The target is a 4Fe-4S ferredoxin-type domain-containing protein from the TACK group.

Target sequence: MIAYYGYADGSGEYYVAIDFDKCDGCGKCIKKCPQSALELITQFIDLEDKVVVSVSKENRKKIKYICSSCKPDISQPSCAEACDKEAISIIWKPS

Starting antibody Fv, numbered sequentially along each chain: VH: QVQLKESGPGLVAPSQSLSITCTVSGFSDTLYNVSWIRQPPGKGLEWLGVIVGASTTFYNSAFLSRLSISKDNSKSQVFLKMNSLQTDDTAIYYCVRGMYSPTQVWGAGTTVTVSS VL: DVLMTQTPLSLPVSLGDQASISCRSSQSLVYRSGSNDLEWYLQKPGQSPQLLIYKASNRASGVPDRFSGSGSGTDFTLKINRVEAEDLGLYYCFQHYGKVDTFGGGTKLEIK

The two are predicted to dock like this:
Amino acid sequence: MIAYYGYADGSGEYYVAIDFDKCDGCGKCIKKCPQSALELITQFIDLEDKVVVSVSKENRKKIKYICSSCKPDISQPSCAEACDKEAISIIWKPS
Amino acid sequence: QVQLKESGPGLVAPSQSLSITCTVSGFSDTLYNVSWIRQPPGKGLEWLGVIVGASTTFYNSAFLSRLSISKDNSKSQVFLKMNSLQTDDTAIYYCVRGMYSPTQVWGAGTTVTVSS
Amino acid sequence: DVLMTQTPLSLPVSLGDQASISCRSSQSLVYRSGSNDLEWYLQKPGQSPQLLIYKASNRASGVPDRFSGSGSGTDFTLKINRVEAEDLGLYYCFQHYGKVDTFGGGTKLEIK
Repeated sequence: MIAYYGYADGSGEYYVAIDFDKCDGCGKCIKKCPQSALELITQFIDLEDKVVVSVSKENRKKIKYICSSCKPDISQPSCAEACDKEAISIIWKPS
Repeated sequence: QVQLKESGPGLVAPSQSLSITCTVSGFSDTLYNVSWIRQPPGKGLEWLGVIVGASTTFYNSAFLSRLSISKDNSKSQVFLKMNSLQTDDTAIYYCVRGMYSPTQVWGAGTTVTVSS
Repeated sequence: DVLMTQTPLSLPVSLGDQASISCRSSQSLVYRSGSNDLEWYLQKPGQSPQLLIYKASNRASGVPDRFSGSGSGTDFTLKINRVEAEDLGLYYCFQHYGKVDTFGGGTKLEIK
């Protein structure tokens, strides 16, 4: 199950993509996010509770602003860089 | 301007618990990380742990069994608790906001002495 | 946890000398991007530590250009081109690559 947090507008489409099946809940991406935009949550997956990373509820509608400097064509996003499970990634499709 | 101030007990008896409060002040109320670092007299810096995001913590492996870090965002406070103190826990204790950023801010430190 | 080995332990100098401090990590600190989670700090007598260098080679704001950091992966160096009196104190390398952070053991820069 993959969660997508982001926006689409005239500049393009931007998503923080989190694959809950790959995430191990280690929290390194939370540590490395300069905007403190991520949190651990408990997600019900395959009849079990699993601790995974998510964009915090307060920041989900603010992705356009808090992640404005984290587009892959500008700089390497710290959250994706820190994840050795490849569970969190940035999708950026400029117009 | 963001400022940090540690407030602790000063003197603690061996085997007791340490509680230190880091109060974060300034115009920013954004979620942030706070690290705890100590320096025993005449010795080097020792990283104790960090609280990141809402409640995620990472600890120095040597302290896992007796250290906890928590925070209260409504009071802009971060708490360090350490159990089972011994005399070699005597140190200056620092809190640091945003240690993984060049805009980091250090407290001035608070001295804790563990003695009978 | 990542072990940080810092040398020398004590570095006596004359003012105007070049100083060089080494830091080695027990595992790599470099990402595929080429970025290293390695920092250098100076603690002057009676003060809290202050950041000098971040990501191995970037000077923090207000740090004079006589300070330079170099290295990648496991081997890192801090150089001071012409030591001034205000540079004296304790120097630490610091890694924050994984979940647990560690400081090097420190280097005392002092007058001969």

Every structure and every effect on binding described here comes from computation, not from experiment.

## Swaps at VH 52 and VL 31

The first design swaps VH Val52 to Thr and VL Tyr31 to His. The valine, in CDR-H2, rests against target Ile30 and Lys31; the tyrosine, in CDR-L1, lies against target Glu81. Would the complex be more or less stable?

More stable, by prediction, and this becomes the current lead. Thr52 stays on Ile30, while His31 adds a hydrogen bond to the Glu81 backbone. VH Asn33 and Gly53 also gain hydrogen bonds, to target Lys31 and Ser36. These polar links probably help, though neither swap can take sole credit.

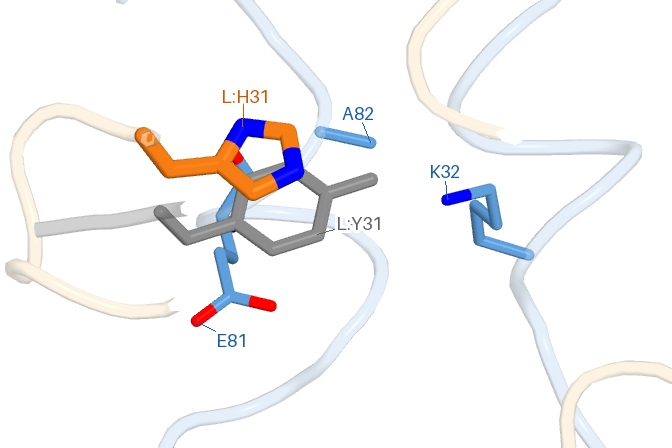
VL Tyr31 to His beside target Lys32, Glu81 and Ala82, with the old side chain gray, the new one orange and the target blue. The close-ups each come from a single predicted structure, whose polar contacts are dashed; only those that persist from model to model count as bonds in the text.

## Swaps at VH 52, VL 33 and VL 98

Next come VH Thr52 to Gln, VL Ser33 to Tyr and VL Gly98 to Thr. Thr52 touches target Ile30, Ser33 hydrogen-bonds to target Glu81, and Gly98 holds target Lys31 through its backbone. Does the binder bind better?

No, it is predicted to bind worse. Gln52 makes several new hydrogen bonds and Thr98 keeps the backbone link, but Tyr33 drops the Glu81 bond and VH Asn33 loses the Lys31 backbone. The new bonds may not repay those displaced.

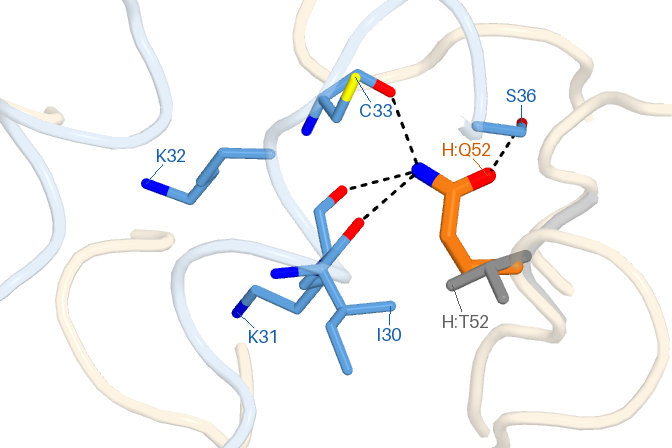
VH Thr52 to Gln, with target Ile30, Lys31, Lys32, Cys33 and Ser36.

## Swaps at VL 33 and VL 99

Here VL Ser33, which touches target Gln76 and bonds to Glu81, goes to Thr. VL Lys99, whose backbone bonds to target Lys31, goes to Glu. What's the binding verdict?

Indifferent: no real change is predicted, so the lead stays. Thr33 retains the hydroxyl and its bond, and Glu99 keeps the backbone link while touching target Cys26. That link needs no particular side chain, which may be why the charge reversal is tolerated.

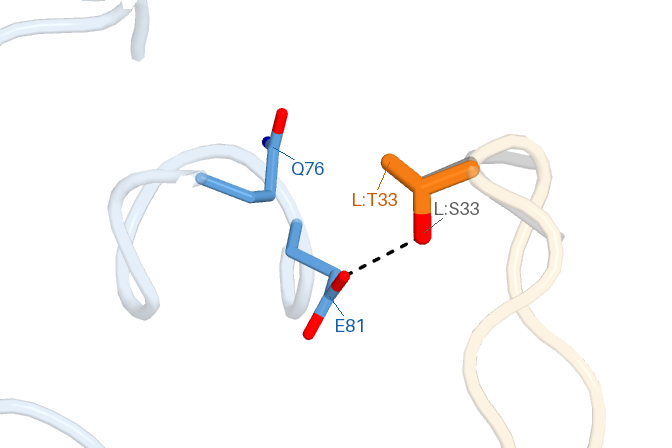
VL Ser33 to Thr, with target Gln76 and Glu81.

## A swap at VH 33

VH Asn33, in CDR-H1, hydrogen-bonds to target Ser36 and the backbone of target Lys31. Swap it to Asp, and the variant binds about as well as the current lead: true or false?

False; its computed binding is worse. Asp33 makes neither bond and only grazes Ser36. Asparagine's amide can donate a hydrogen bond to a backbone carbonyl, whereas a charged aspartate cannot, which likely explains the loss.

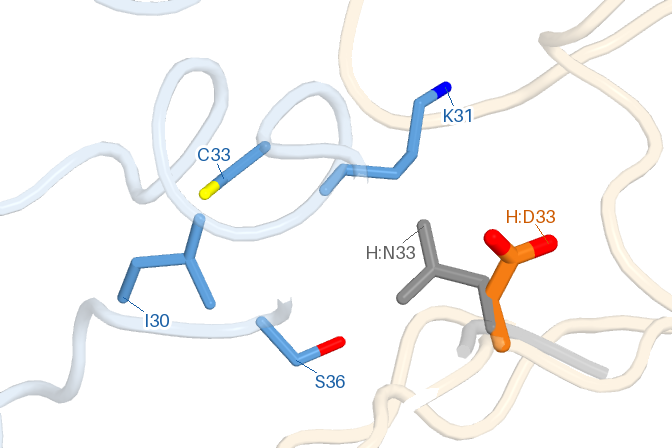
VH Asn33 to Asp, with target Ile30, Lys31, Cys33 and Ser36.

## Swaps at VH 29, VH 54 and VL 100

This design takes VH Asp29 to Leu, VH Ala54 to Ser and VL Val100 to Ser. Asp29 has no consistent target contact, Ala54 brushes target Ser36, Leu38 and Glu39, and Val100 skims target Lys31. Do the swaps improve or worsen binding?

They improve predicted binding, and all three enter the current lead. Ser54 hydrogen-bonds to the Leu38 backbone and sits against Glu39, while the other positions stay as detached as before. A small hydroxyl reaching the target's strand is the likeliest cause, although it is not tested alone.

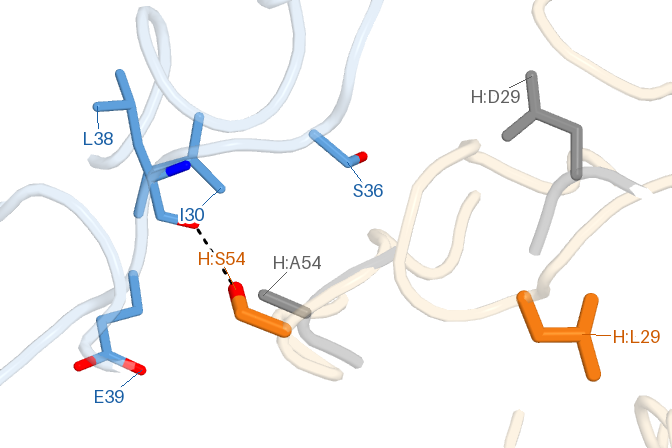
VH Ala54 to Ser and VH Asp29 to Leu, with target Ile30, Ser36, Leu38 and Glu39.

## Swaps at VH 53, VL 33 and VL 101

Now VH Gly53 goes to Ser, VL Ser33 to Gly and VL Asp101 to Ala. Gly53's backbone bonds to target Ser36, Ser33 bonds to target Glu81, and Asp101 forms a salt bridge with target Lys31. Is this likely to strengthen binding?

No, it is expected to weaken it greatly. The variant has no reliable placement on the target, so its contacts cannot be read. Removing a carboxylate and a hydroxyl while adding a side chain to a glycine may disturb three anchors at once.

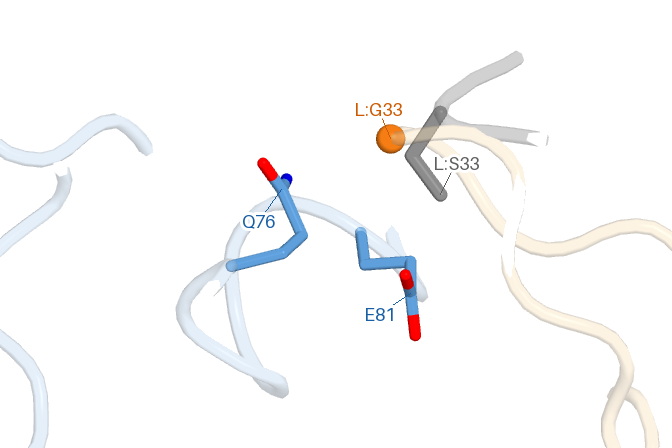
VL Ser33 to Gly near target Gln76 and Glu81, with the variant overlaid on the earlier design's pose.

## A swap at VH 32

VH Tyr32 makes only glancing contact with target Pro34, Gln35 and Ser36. If it went to Thr, would the complex be more or less stable?

About equally stable in the model, and the lead is unchanged. Thr32 just brushes Ser36. The ring apparently contributes little to the interface.

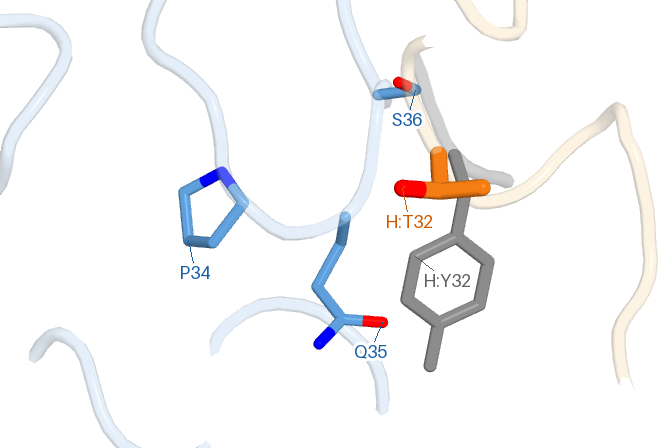
VH Tyr32 to Thr, with target Pro34, Gln35 and Ser36.

## Swaps at VH 58, VL 35 and VL 98

The swaps are VH Phe58 to Leu, VL Ser35 to Thr and VL Gly98 to Glu. Phe58 covers target Gly27 and Lys31, Ser35 hardly reaches target Glu81, and Gly98's backbone bonds to Lys31. Does this design bind better?

No, predicted binding is about the same, and the swaps are left behind. Leu58 covers the same residues and Thr35 bonds to Glu81. Glu98 forms a salt bridge with target Lys28 but approaches target Asp84, and VH Asn33 loses its bond to target Ser36. Gains and costs may cancel.

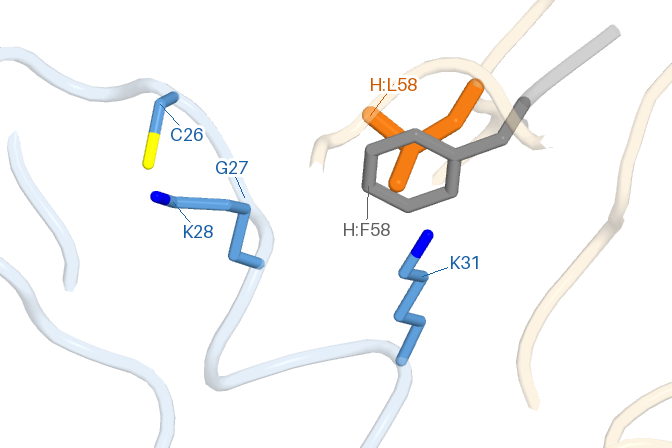
VH Phe58 to Leu, with target Cys26, Gly27, Lys28 and Lys31.

## Swaps at VH 58 and VL 33

VH Phe58, lying on target Gly27 and Lys31, goes to His, and VL Ser33, bonded to target Glu81, goes to Arg. What's the verdict on this pair?

Unfavorable: weaker predicted binding. His58 keeps the packing and adds a bond to the Gly27 backbone. Arg33 touches only target Gln76 and forms no salt bridge with Glu81, though VL Ser35 picks up a bond there. Arginine may be too long, or position 58 may prefer a nonpolar side chain.

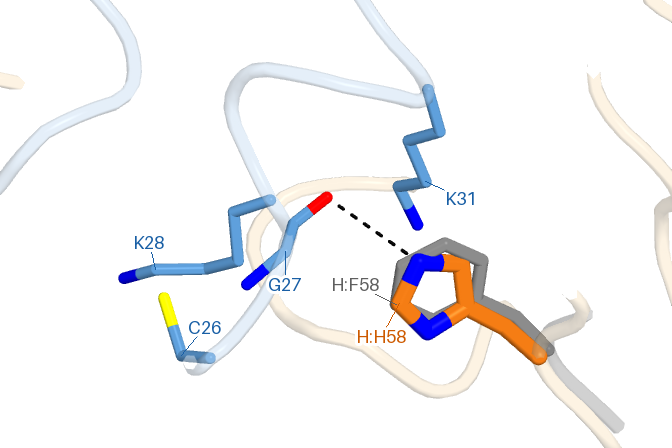
VH Phe58 to His, with target Cys26, Gly27, Lys28 and Lys31.

## Swaps at VH 100 and VL 35

VH Tyr100, in CDR-H3, lies against target Lys31 and Lys32, while VL Ser35 grazes target Glu81. With Tyr100 to Arg and Ser35 to Val, binding roughly matches the current lead: true or false?

False; the variant is predicted to bind far worse. Val35 settles against Glu81, but Arg100 loses Lys32 and brings positive charge close to Lys31. Trading a ring that packs on lysines for a group that repels them is the probable culprit.

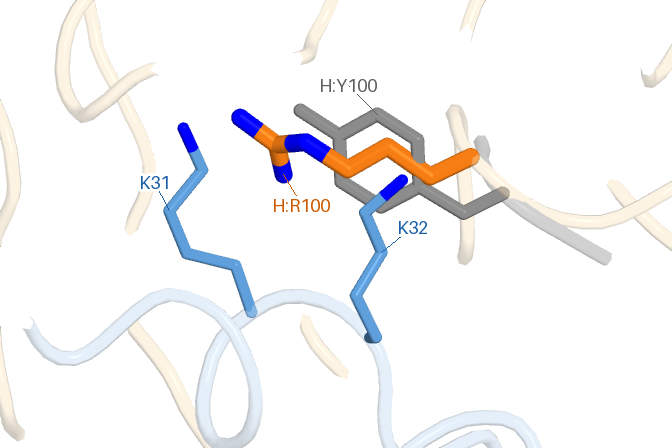
VH Tyr100 to Arg, with target Lys31 and Lys32.

## Swaps at VL 32, VL 35 and VL 96

This design swaps VL Arg32 to Glu, VL Ser35 to Glu and VL His96 to Tyr. Arg32 skims target Asp84 and Glu86, Ser35 skims target Glu81, and His96 bonds to target Lys32 through both backbone and side chain. Does binding improve or worsen?

It worsens in the prediction. Tyr96 still touches Lys32 but makes neither hydrogen bond, and the new glutamates sit near Glu86 and Glu81. Both repulsion and lost bonds plausibly contribute.

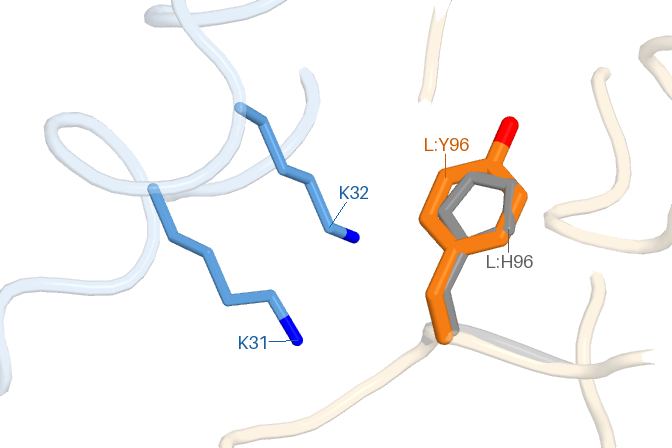
VL His96 to Tyr, with target Lys31 and Lys32.

## A swap at VH 56

VH Thr56, in CDR-H2, only just reaches target Ile30 and Leu40. Is Thr56 to Leu likely to strengthen binding?

Yes, the prediction is stronger binding, and this becomes the current lead. Leu56 nestles against both residues. With no other swap involved, the gain belongs to leucine, probably because its longer, oily side chain buries this hydrophobic patch.

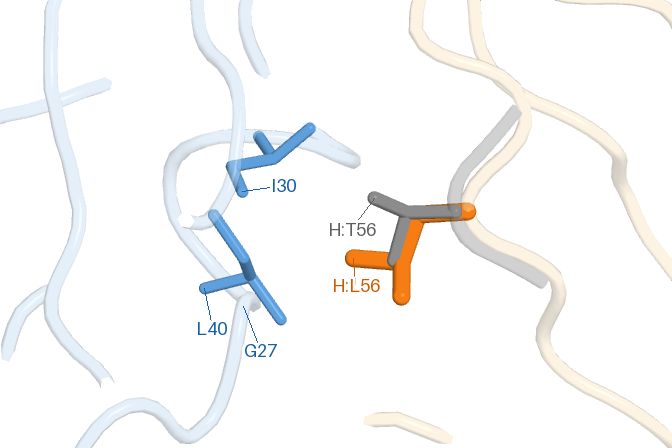
VH Thr56 to Leu, with target Gly27, Ile30 and Leu40.

## VH 33 in the updated lead

VH Asn33 still bonds to target Ser36 and the Lys31 backbone. With Leu56 in place, would Asn33 to Asp make the complex more or less stable?

Less stable, as computed. Asp33 again loses both bonds, and a little extra packing elsewhere does not compensate. The repeat supports a need for the amide.

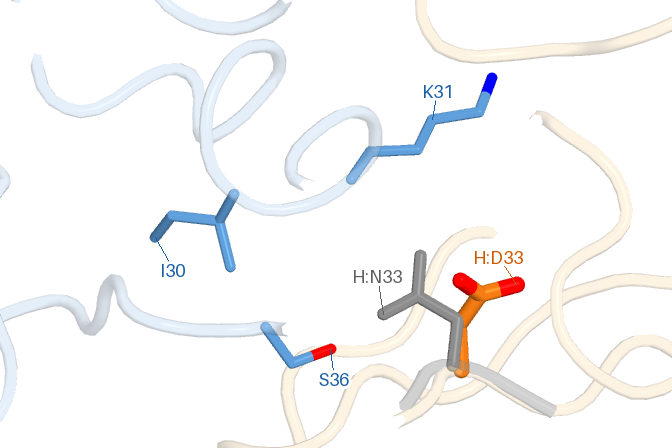
VH Asn33 to Asp, with target Ile30, Lys31 and Ser36.

## Revisiting VH 52, VL 33 and VL 98

This time VH Thr52 goes to Gly, VL Ser33 to Asn and VL Gly98 to Arg. The originals respectively touch target Ile30, bond to target Glu81 and bond to target Lys31. Does the binder bind better?

No, modelled binding is much worse. Asn33 of VL bonds to both target Gln76 and Glu81, but Gly52 gives up Ile30 and VH Ser54 loses its bond to target Leu38. Arg98 also lands near target Lys28. A loosened CDR-H2 plus repulsion could explain the drop.

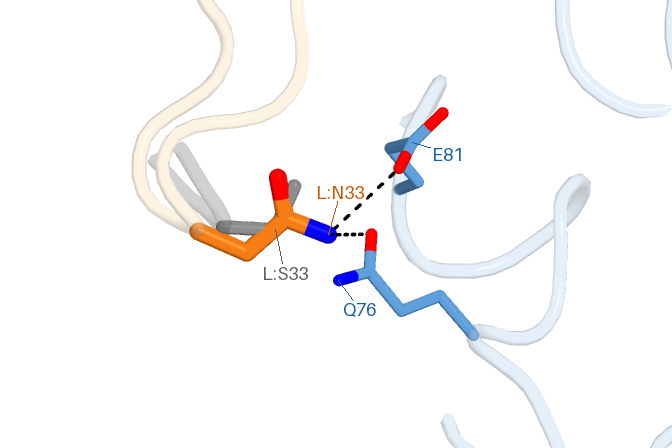
VL Ser33 to Asn, with target Gln76 and Glu81.

## Swaps at VH 50 and VH 52

VH Val50, which brushes target Lys31, goes to Pro, and VH Thr52, on target Ile30, goes to Asp. What's the binding verdict?

Unfavorable: binding is predicted to weaken. Pro50 packs against Lys31 and Asp52 stays on Ile30, yet VH Ser54 loses its bond to target Leu38 and VL Lys99 its bond to Lys31. Proline may distort the loop, and a charge is a poor partner for isoleucine.

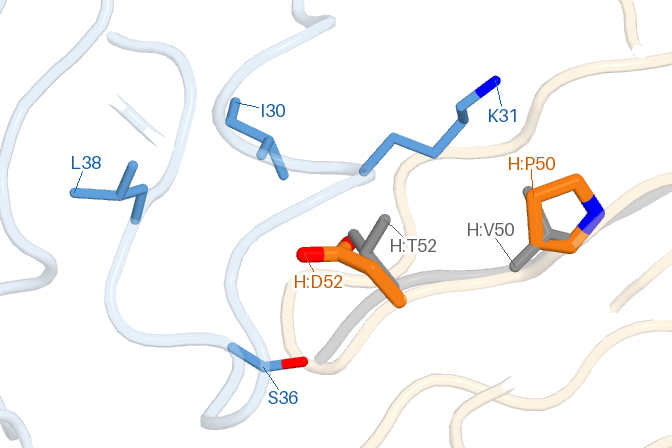
VH Thr52 to Asp and VH Val50 to Pro, with target Ile30, Lys31, Ser36 and Leu38.

## Swaps at VH 52, VH 56 and VL 31

VH Thr52 to Val, VH Leu56 to Thr and VL His31 to Tyr restore three starting residues. Thr52 touches target Ile30, Leu56 covers Ile30 and Leu40, and His31 bonds to the target's Glu81 backbone. The variant binds about as well as the current lead: true or false?

False; its predicted binding is worse. Val52 keeps Ile30, but Thr56 retreats from the hydrophobic patch, and Tyr31 touches Glu81 and Ala82 without the hydrogen bond. Losing leucine alone could account for the result.

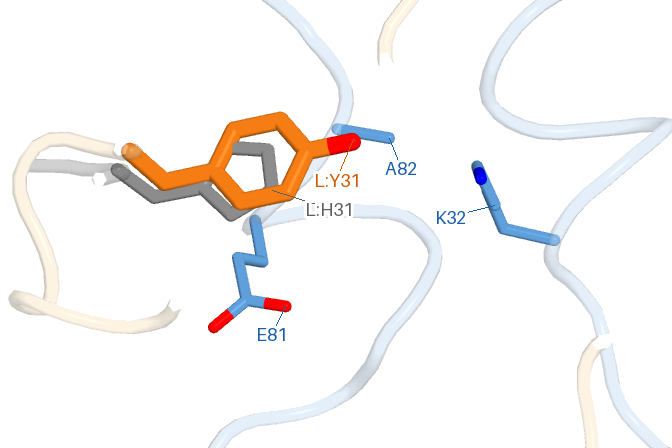
VL His31 to Tyr, with target Lys32, Glu81 and Ala82.

## Another residue at VH 33

VH Asn33, bonded to target Ser36 and the Lys31 backbone, goes to Leu. Does that improve or worsen binding?

It worsens computed binding. Leu33 rests on Lys31 but makes neither bond. Since both a charged and a nonpolar replacement of similar size fall short, the amide's hydrogen bonding seems to be what matters.

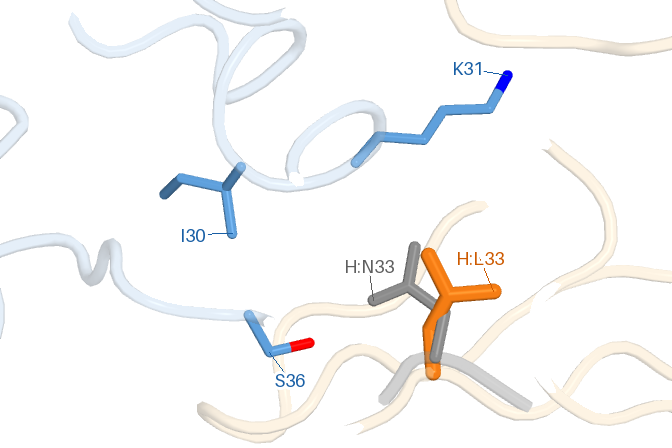
VH Asn33 to Leu, with target Ile30, Lys31 and Ser36.

## What this target wants

The best design overall carries VH Asp29 to Leu, Val52 to Thr, Ala54 to Ser and Thr56 to Leu, plus VL Tyr31 to His and Val100 to Ser. It is predicted to bind far better than the start, with a confidently modelled interface.

Final sequence: VH: QVQLKESGPGLVAPSQSLSITCTVSGFSLTLYNVSWIRQPPGKGLEWLGVITGSSLTFYNSAFLSRLSISKDNSKSQVFLKMNSLQTDDTAIYYCVRGMYSPTQVWGAGTTVTVSS VL: DVLMTQTPLSLPVSLGDQASISCRSSQSLVHRSGSNDLEWYLQKPGQSPQLLIYKASNRASGVPDRFSGSGSGTDFTLKINRVEAEDLGLYYCFQHYGKSDTFGGGTKLEIK

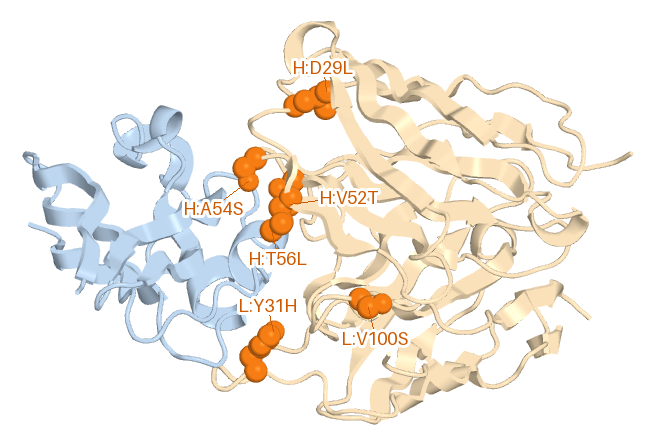
The final complex, with the target pale blue, the binder pale orange and side chains that differ from the start as orange spheres.

The predictions favor a binder that surrounds target Lys31 and Lys32. VL Asp101 and Asp37 supply salt bridges, VL His96 and the backbone of VL Gly98 and Lys99 add hydrogen bonds, and VH Tyr100 and Phe58 provide packing.

Single swaps give the clearest preferences: an amide at VH 33, for target Ser36 and the Lys31 backbone, and hydrophobic leucine at VH 56, for target Ile30 and Leu40. Combined swaps suggest keeping VH Thr52, Gly53 and Ser54 small and uncharged, and offering target Glu81 hydrogen bond donors: histidine at VL 31 and a small hydroxyl at VL 33.

The predictions argue against positive charge near target Lys28 and Lys31, negative charge near target Glu81 and Glu86, and swaps that give up established hydrogen bonds, even when new contacts appear in their place.